Shaping a nanobody against the RelE toxin

The surface this nanobody covered on RelE, the mRNA-degrading endonuclease of an actinomycete RelBE toxin-antitoxin system, combined a stretch of helix, several strands and the neighboring loops. It offered a mix of hydrophobic patches and charges of both signs.

Target sequence: MSQAYEVRLASPARRDLRSVPPRIVPAIVEFLYGELARNPKRVGKALERELEGYWSARRGPYRIIYRIDDDQLIVLVVNVDHRADVYRPR

Starting nanobody: EVQLVESGGGLVQPGGSLRLSCVGSGRTSGIVYTGWYRQAPGQEPEFLARIKLLGSTNYADSVKGRFTISRDLAKSTVYLQMDYLKPEDTAVYYCNAFDGRREEEAWGQGTQVTVSS

Predicted starting complex, target first:
């Protein structure tokens, strides 16, 4: 028991949440402090190459980007992005 | 620790273009976003553009359609293409980045852009 991680939000993730429609925020928060906290390596995928060290998980149309510190059992959420915006580089 | 160096500023006529570069060095693999701000004398810093870890971007309304942020991850470089420049774009331009490992912002020392005929 007790493999649950402490989930923390970095300042850019807190900024991202302010842009999420208020009616959606509770569902994202429930995911962050529920399934993500319990199983961060199961609910998401490790990113590779230049993004190595970060993970990505989905909650509906939103993508959650985070780091995992296995020594301190911390999940640091760094971005919450709408999926459509992630595929709009140049 | 991440260090940032801006370049590409200078004097340009109204209607002209410039491309600024922000080169990162040090532990750049932890960067969550890189962005651009500007500050004219006596004014507060103004956010311009930001590019996030997976490539999504945000722009201030004041520059949307004229400024474009982009990046080259292999070179640890973020660019700001500035088109249709106006005298009110005159300012010192700073890049910044958020280091997700240290949870701190890093800032460059700035590059001057002057738009004048």
């Amino acid at each position: 028991m007790s493999q649950a991680y402490e989930v923390r939000l970095a300042s850019p993730a807190r900024r991202d949440l302010r842009s999420v429609p208020p009616r959606i925020v509770p569902a994202i928060v429930e995911f962050l402090y529920g399934e993500l906290a319990r199983n961060p390596k199961r609910v998401g995928k490790a990113l590779e190459r230049e993004l190595e060290g970060y993970w990505s998980a989905r909650r509906g149309p939103y993508r959650i980007i985070y780091r995992i510190d296995d020594d301190q059992l911390i999940v640091l959420v760094v971005n919450v992005d709408h999926r459509a915006d992630v595929y709009r580089p140049r | 620790e991440v260090q940032l160096v801006e370049s590409g500023g200078g004097l340009v006529q109204p209607g002209g273009s410039l491309r600024l570069s922000c080169v990162g060095s040090g532990r750049t693999s932890g960067i969550v976003y890189t962005g651009w701000y500007r500050q004219a004398p006596g004014q507060e810093p103004e956010f311009l553009a930001r590019i996030k870890l997976l490539g999504s971007t945000n722009y201030a309304d004041s520059v949307k359609g004229r400024f474009t942020i982009s990046r080259d991850l292999a070179k640890s470089t973020v660019y700001l293409q500035m088109d249709y420049l106006k005298p009110e774009d005159t300012a010192v331009y700073y890049c910044n980045a958020f280091d997700g490992r240290r949870e701190e912002e890093a800032w460059g020392q700035g590059t001057q852009v002057t738009v004048s005929s």

Residues are numbered sequentially along each chain, not by an antibody scheme. All structures and outcomes here were computed, and none was measured. Each trial made one or two swaps in the nanobody's best design so far, the baseline, and was compared with it.

Trial 1 made the swap V32L in CDR1, which was expected to reduce affinity. Valine had rested against the target's Pro12, Tyr54 and Val78, whereas the leucine design had no reliable predicted binding position. The site may have had little room for a longer side chain.

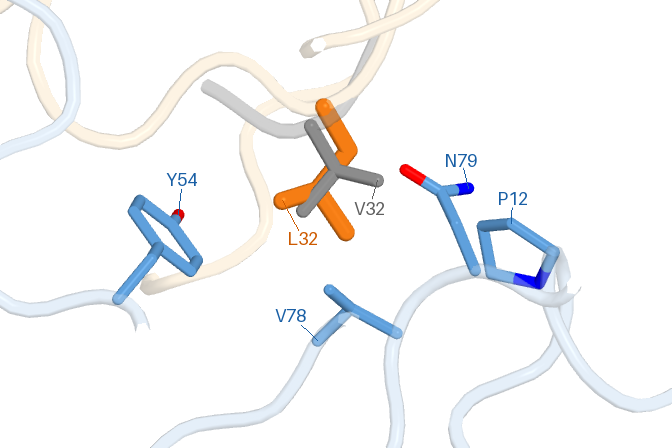
V32L beside target Pro12, Tyr54, Val78 and Asn79, with the old side chain gray, the new one orange and target residues blue. Here and below, any dashes link polar atoms that lie close in one sampled model; some don't hold up in repeat predictions, and the text doesn't count them.

Trial 2 paired Y33D in CDR1 with N58Y in CDR2 and was superior by the score. Like the tyrosine, aspartate touched the target's Pro12, but it added a salt bridge to Arg15 and a hydrogen bond to Asn79, despite lying near the like-charged Asp16. Position 58 had no steady contact either way, making aspartate the likelier contributor, though neither swap was tested alone. Both entered the baseline.

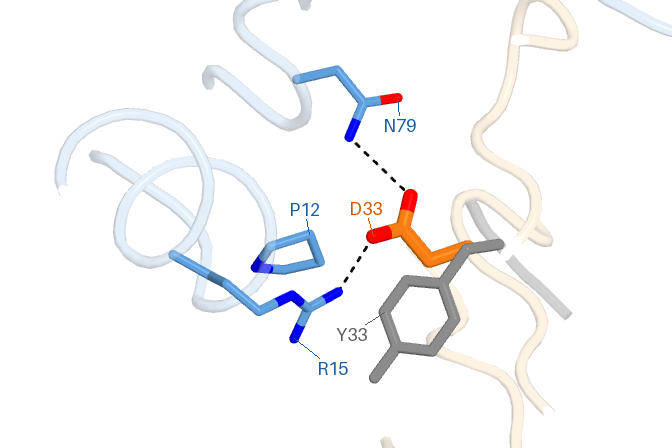
Y33D with target Pro12, Arg15 and Asn79.

In trial 3, I31V and D33N, both in CDR1, were expected to reduce affinity. Neutral asparagine kept the contacts with target Pro12 and Asn79 but gave up the Arg15 salt bridge, while valine lost isoleucine's faint touch on Tyr54. The missing charge may have mattered, even though the binder's Glu105 now paired with that arginine.

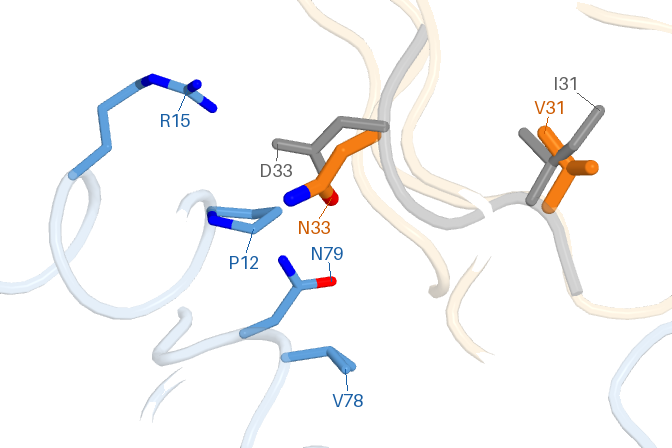
D33N and I31V with target Pro12, Arg15, Val78 and Asn79.

Trial 4 changed CDR3 with F98I and E103G, and the result was far inferior by the score. Phenylalanine had covered the target's Ala10 and Pro12, but isoleucine reached only Pro12. Glycine abandoned the glutamate's contact with target Leu76 and just grazed Ser11. Both swaps shrank a side chain, probably leaving hydrophobic surface uncovered.

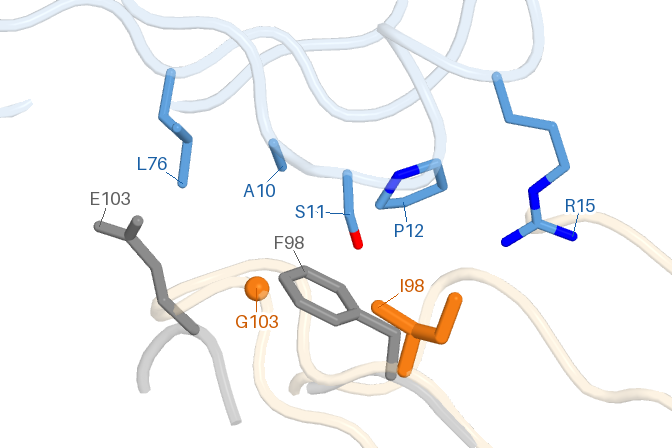
F98I and E103G with target Ala10, Pro12 and Leu76.

Trial 5 combined G30S in CDR1 with K52Y in CDR2 and was expected to reduce affinity. Serine preserved the backbone hydrogen bond to target Tyr54. Lysine had formed salt bridges with the target's Asp16 and Asp81, and although tyrosine touched both and hydrogen-bonded to Asp16, it could not offset their charge. That seemed the likelier cost.

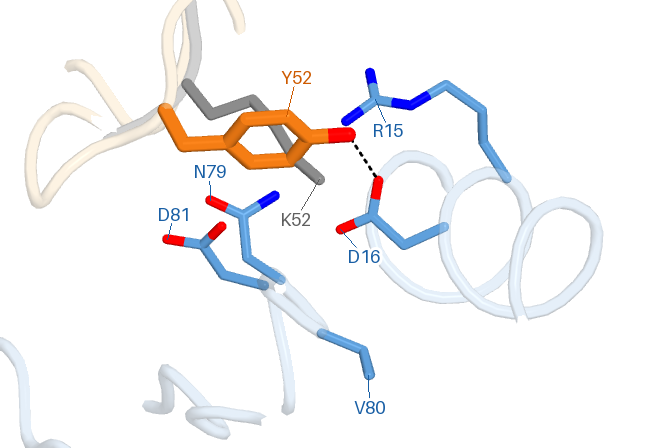
K52Y with target Asp16, Asn79 and Asp81.

Trial 6 made a single CDR2 swap, L53S, which was expected to enhance affinity. Serine gave up leucine's contacts with target Leu51 and Tyr54, kept the Ile65 contact and the backbone hydrogen bond to Asn79, and added another hydrogen bond to Asn79. The binder's Phe98 also reached target Val78. A compact side chain may have let the loops settle better, and serine joined the baseline.

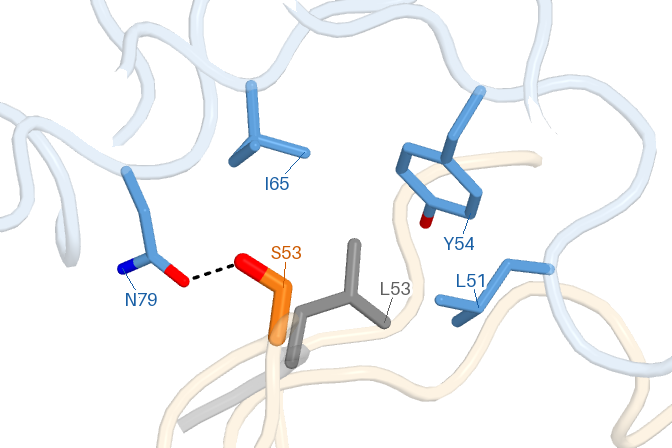
L53S with target Leu51, Tyr54, Ile65 and Asn79.

For trial 7, V32Q and K52Q gave a design far inferior by the score. Gln32 added a hydrogen bond to target Tyr54, but Gln52 replaced two salt bridges with one hydrogen bond to target Asp16. The binder's Asp33 also lost its bridge to Arg15. The new neutral bonds apparently could not replace the charge pairs, though either swap could have contributed.

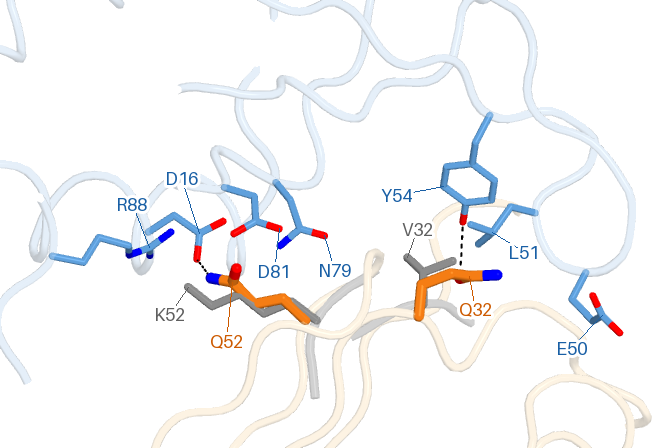
K52Q and V32Q with target Asp16, Tyr54 and Asp81.

Trial 8, S53Y, was expected to reduce affinity sharply. The ring spread across the target's Leu47, Leu51, Tyr54 and Ile65, but both of serine's hydrogen bonds to Asn79 disappeared, as did the bond from binder Gly30 to target Tyr54. Extra hydrophobic contact seemingly came at the price of displacing the loops.

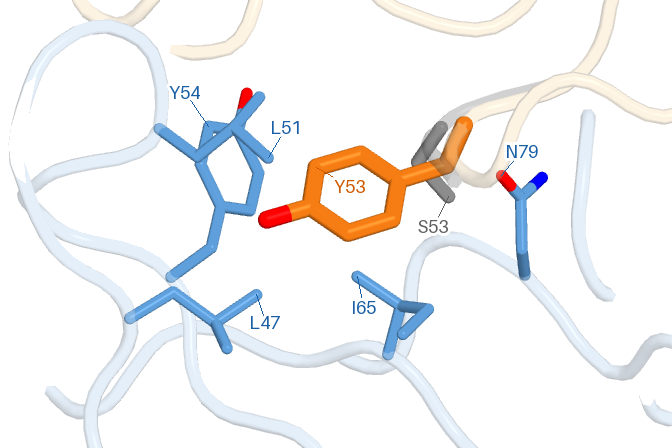
S53Y with target Leu47, Leu51, Tyr54, Ile65 and Asn79.

With I31T and K52N, trial 9 was far inferior by the score. Threonine made no steady contact. Asparagine touched target Asn79 and hydrogen-bonded to Asp81, but lysine's salt bridges were gone and the nanobody shifted. Its Arg50 picked up target Asp16, which appeared to be a poor substitute for a charge at position 52.

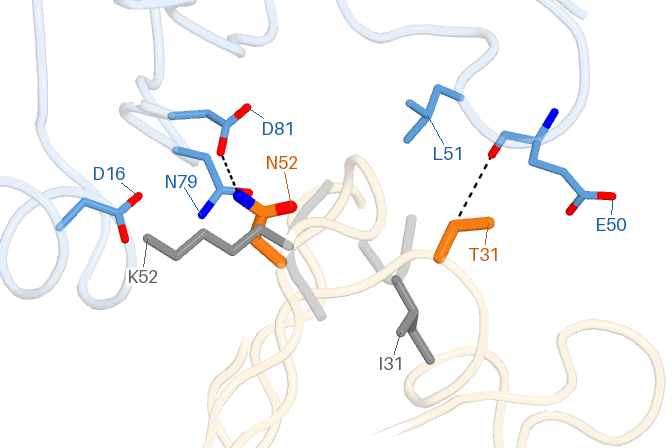
K52N and I31T with target Asp16, Asn79 and Asp81.

Trial 10 introduced L54W in CDR2 and E103F in CDR3, and a large reduction in affinity was expected. Tryptophan kept leucine's contacts with target Arg63 and Ile65 and added Leu47, while phenylalanine touched Leu76 as glutamate had. Framework residue Leu73 lost target Leu51, but the contacts did little to explain so large a drop.

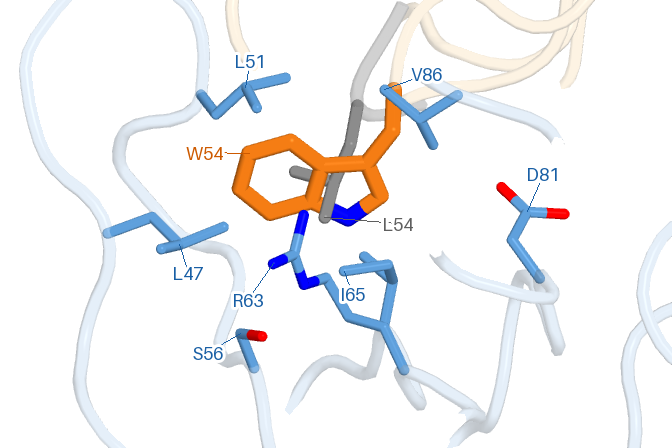
L54W with target Leu47, Arg63 and Ile65.

Trial 11, combining D33Y and S53I, was inferior by the score. Restoring tyrosine kept the contact with target Pro12 but removed the bonds to Arg15 and Asn79. Isoleucine lay against the target's Leu51, Tyr54, Ile65 and Asn79 without serine's hydrogen bonds. Together the swaps stripped both positions of their polar links, a plausible reason for the decline.

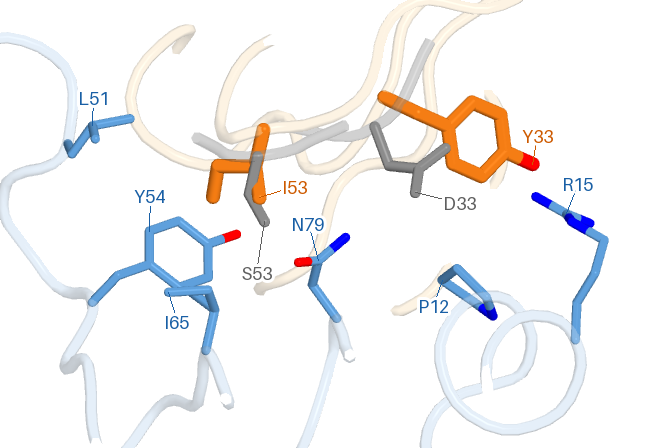
S53I and D33Y with target Pro12, Arg15, Ile65 and Asn79.

In trial 12, the CDR2 swaps R50E and S53D were expected to reduce affinity greatly. Arg50 had sat against the target's Arg15, so reversing its charge might have looked helpful, but no dependable complex emerged. Two more acids may have been unwelcome near the target's Asp16 and Asp81, or aspartate may have suited the hydrophobic Ile65 poorly.

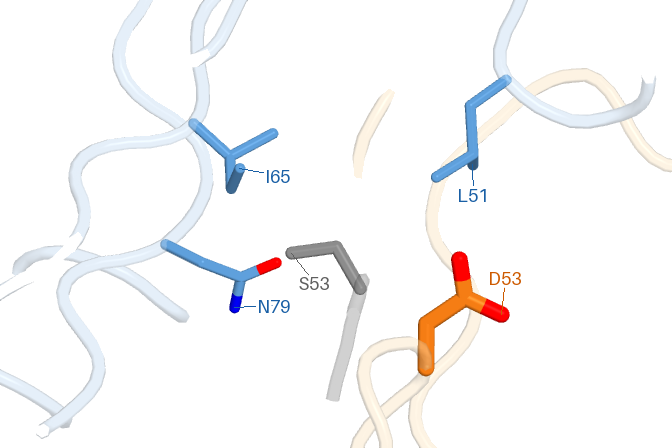
S53D with target Leu51, Ile65 and Asn79.

Trial 13 brought K52R together with G100R in CDR3 and was superior by the score. Arg52 kept both salt bridges and lay against target Asp16, Asn79 and Asp81, as suits its broad charged tip. Arg100 traded glycine's backbone bond to target Tyr54 for side-chain contact with it and hydrogen bonds to the backbone of target Glu50 and Glu52. The nanobody shifted, and either swap could have helped. Both were carried forward.

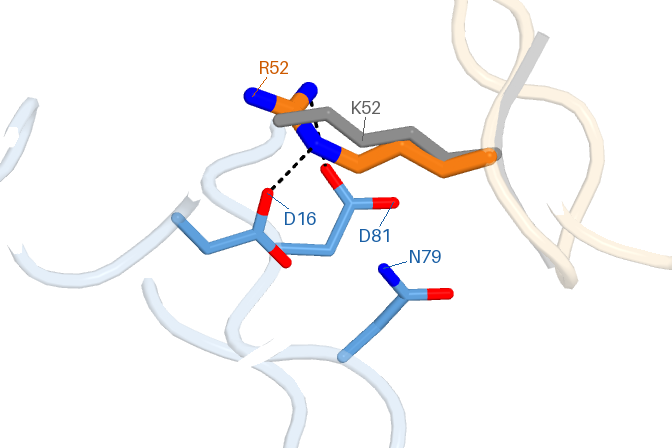
K52R with target Asp16, Asn79 and Asp81.

Trial 14 made S53V and R100H, together expected to enhance affinity. Valine touched the target's Tyr54, Ile65 and Asn79 while retaining the backbone hydrogen bond to Asn79, suggesting that it added hydrophobic contact without crowding. Histidine left arginine's partners to touch and hydrogen-bond with target Arg67. The binder's Glu103 switched its salt bridge from Arg67 to Arg8, and Asp33 lost its bridge to Arg15, so that link was evidently dispensable here. The pair became part of the baseline.

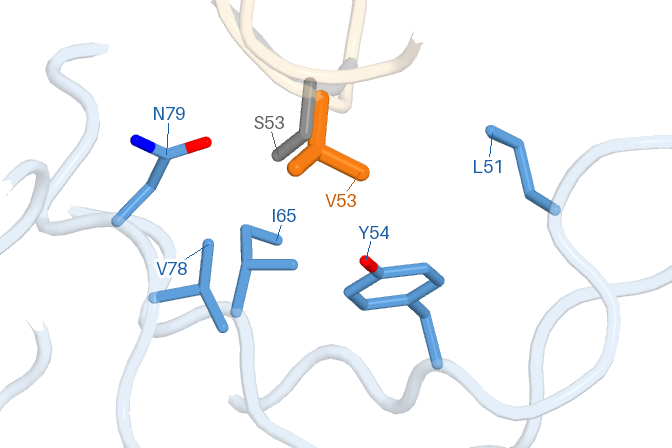
S53V with target Tyr54, Ile65 and Asn79.

Trial 15 tested R50L and R52Y, which proved far inferior by the score. The prediction could not place the nanobody with confidence. Removing both arginines took away a contact with target Arg15 and the salt bridges to Asp16 and Asp81, probably leaving those acids without a partner.

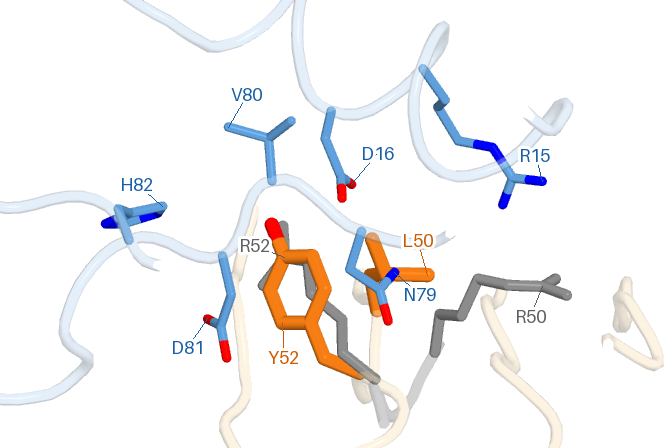
R52Y and R50L with target Arg15, Asp16 and Asp81.

From D33K and E103M in trial 16, a steep reduction in affinity was expected. Lysine touched target Val78 instead of Pro12 and lost the hydrogen bond to Asn79, and its charge may have clashed with nearby Arg15. Methionine still touched target Leu76 but could not form the salt bridge to Arg8.

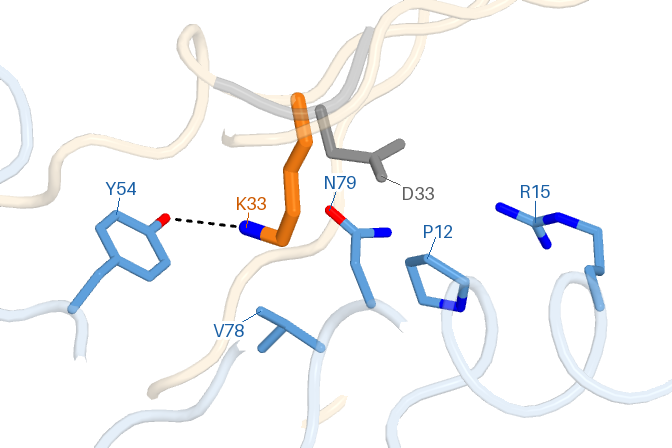
D33K with target Pro12, Arg15, Val78 and Asn79.

Trial 17 changed only one residue, R52F, and was far inferior by the score. Phenylalanine touched target Asn79 but lost Asp16 and Asp81, and the binder's Phe98 came away from Leu76 and Val78. Binder Arg50 again paired with Asp16 without rescuing the design. As a lone swap, this was the clearest evidence that the acidic pair favored a positive charge at position 52.

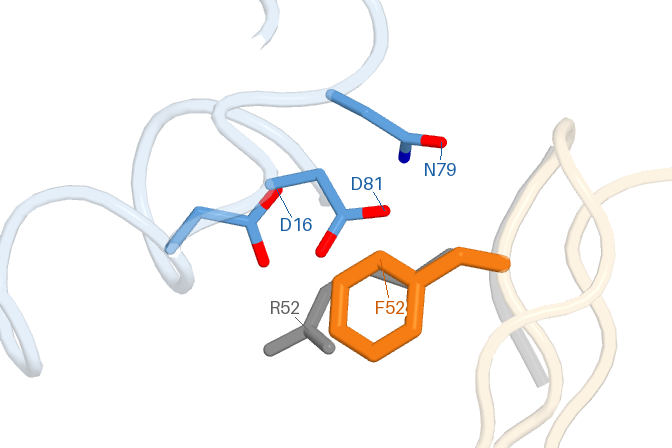
R52F with target Asp16, Asn79 and Asp81.

In trial 18, D33E and L54I were expected to reduce affinity substantially. The longer glutamate regained the salt bridge to target Arg15 but lost the hydrogen bond to Asn79. Isoleucine touched target Ile65 as leucine had, yet neighboring Val53 lost its own contact there. Small changes in length and branching may have disturbed a close fit.

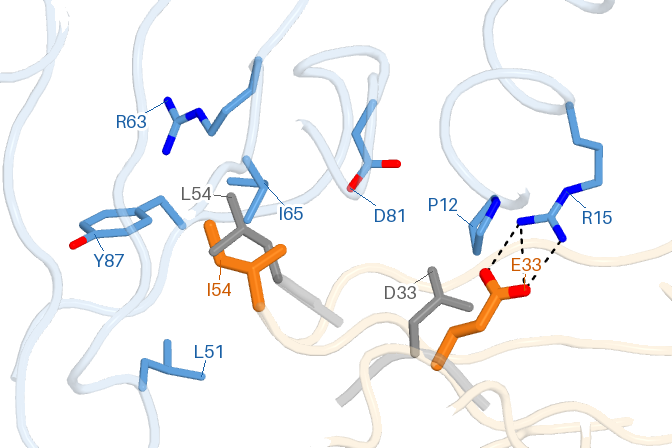
L54I and D33E with target Pro12, Arg15 and Ile65.

Trial 19 used D33S and L54T and came out far inferior by the score. No trustworthy binding position was found. The smaller residues may have been unable to maintain aspartate's hold on target Pro12 and Asn79 or leucine's on Ile65.

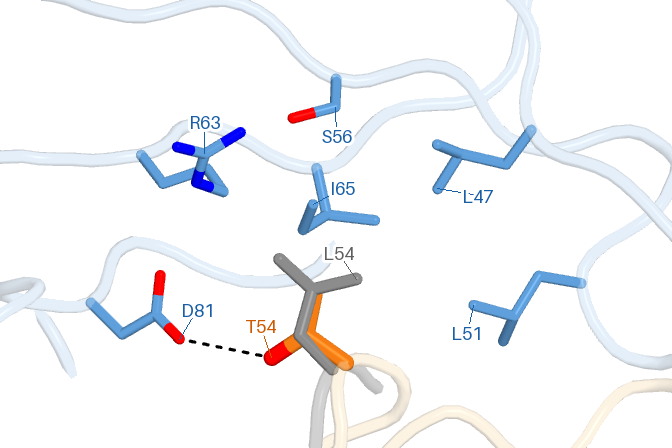
L54T with target Leu47, Arg63 and Ile65.

The best design overall was the one from trial 14, which differed from the start by Y33D, K52R, L53V, N58Y and G100H. It was far superior to the start by the score, with a confidently predicted interface.

Final nanobody: EVQLVESGGGLVQPGGSLRLSCVGSGRTSGIVDTGWYRQAPGQEPEFLARIRVLGSTYYADSVKGRFTISRDLAKSTVYLQMDYLKPEDTAVYYCNAFDHRREEEAWGQGTQVTVSS

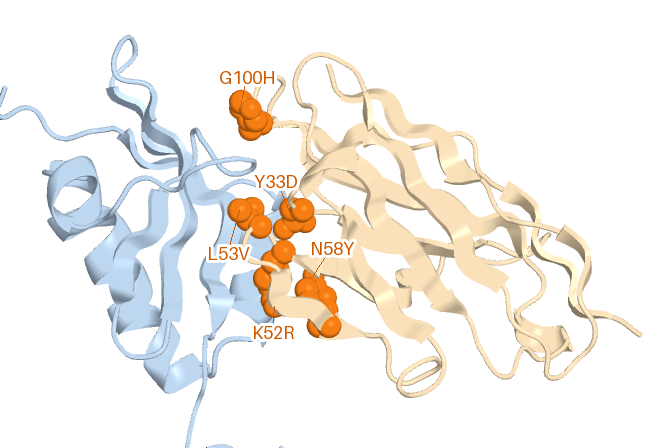
The whole final complex, with the target pale blue, the binder pale orange and side chains that differ from the start as orange spheres.

Above all, the predictions favored a positive side chain at binder position 52 to bridge the target's Asp16 and Asp81, and every design with a neutral residue there fell behind. Next door, they favored a compact, uncharged residue at 53, serine or valine, that preserved the backbone bond to target Asn79. Aspartate at 33, against target Pro12 and bonded to Asn79, outlasted every alternative, although always in paired swaps.

Around this polar center, the favored design kept Val32 on target Leu51 and Tyr54, Leu54 on Ile65, and Phe98 across Ala10, Pro12, Leu76 and Val78. Its His100, Glu103 and Glu105 met the target's Arg67, Arg8 and Arg15, respectively. The predictions argued against enlarging position 32, placing an aromatic ring at 52 or 53 and, less certainly, shrinking Phe98 or removing the acid at 103. On this surface they favored matched charges and a close fit over added bulk.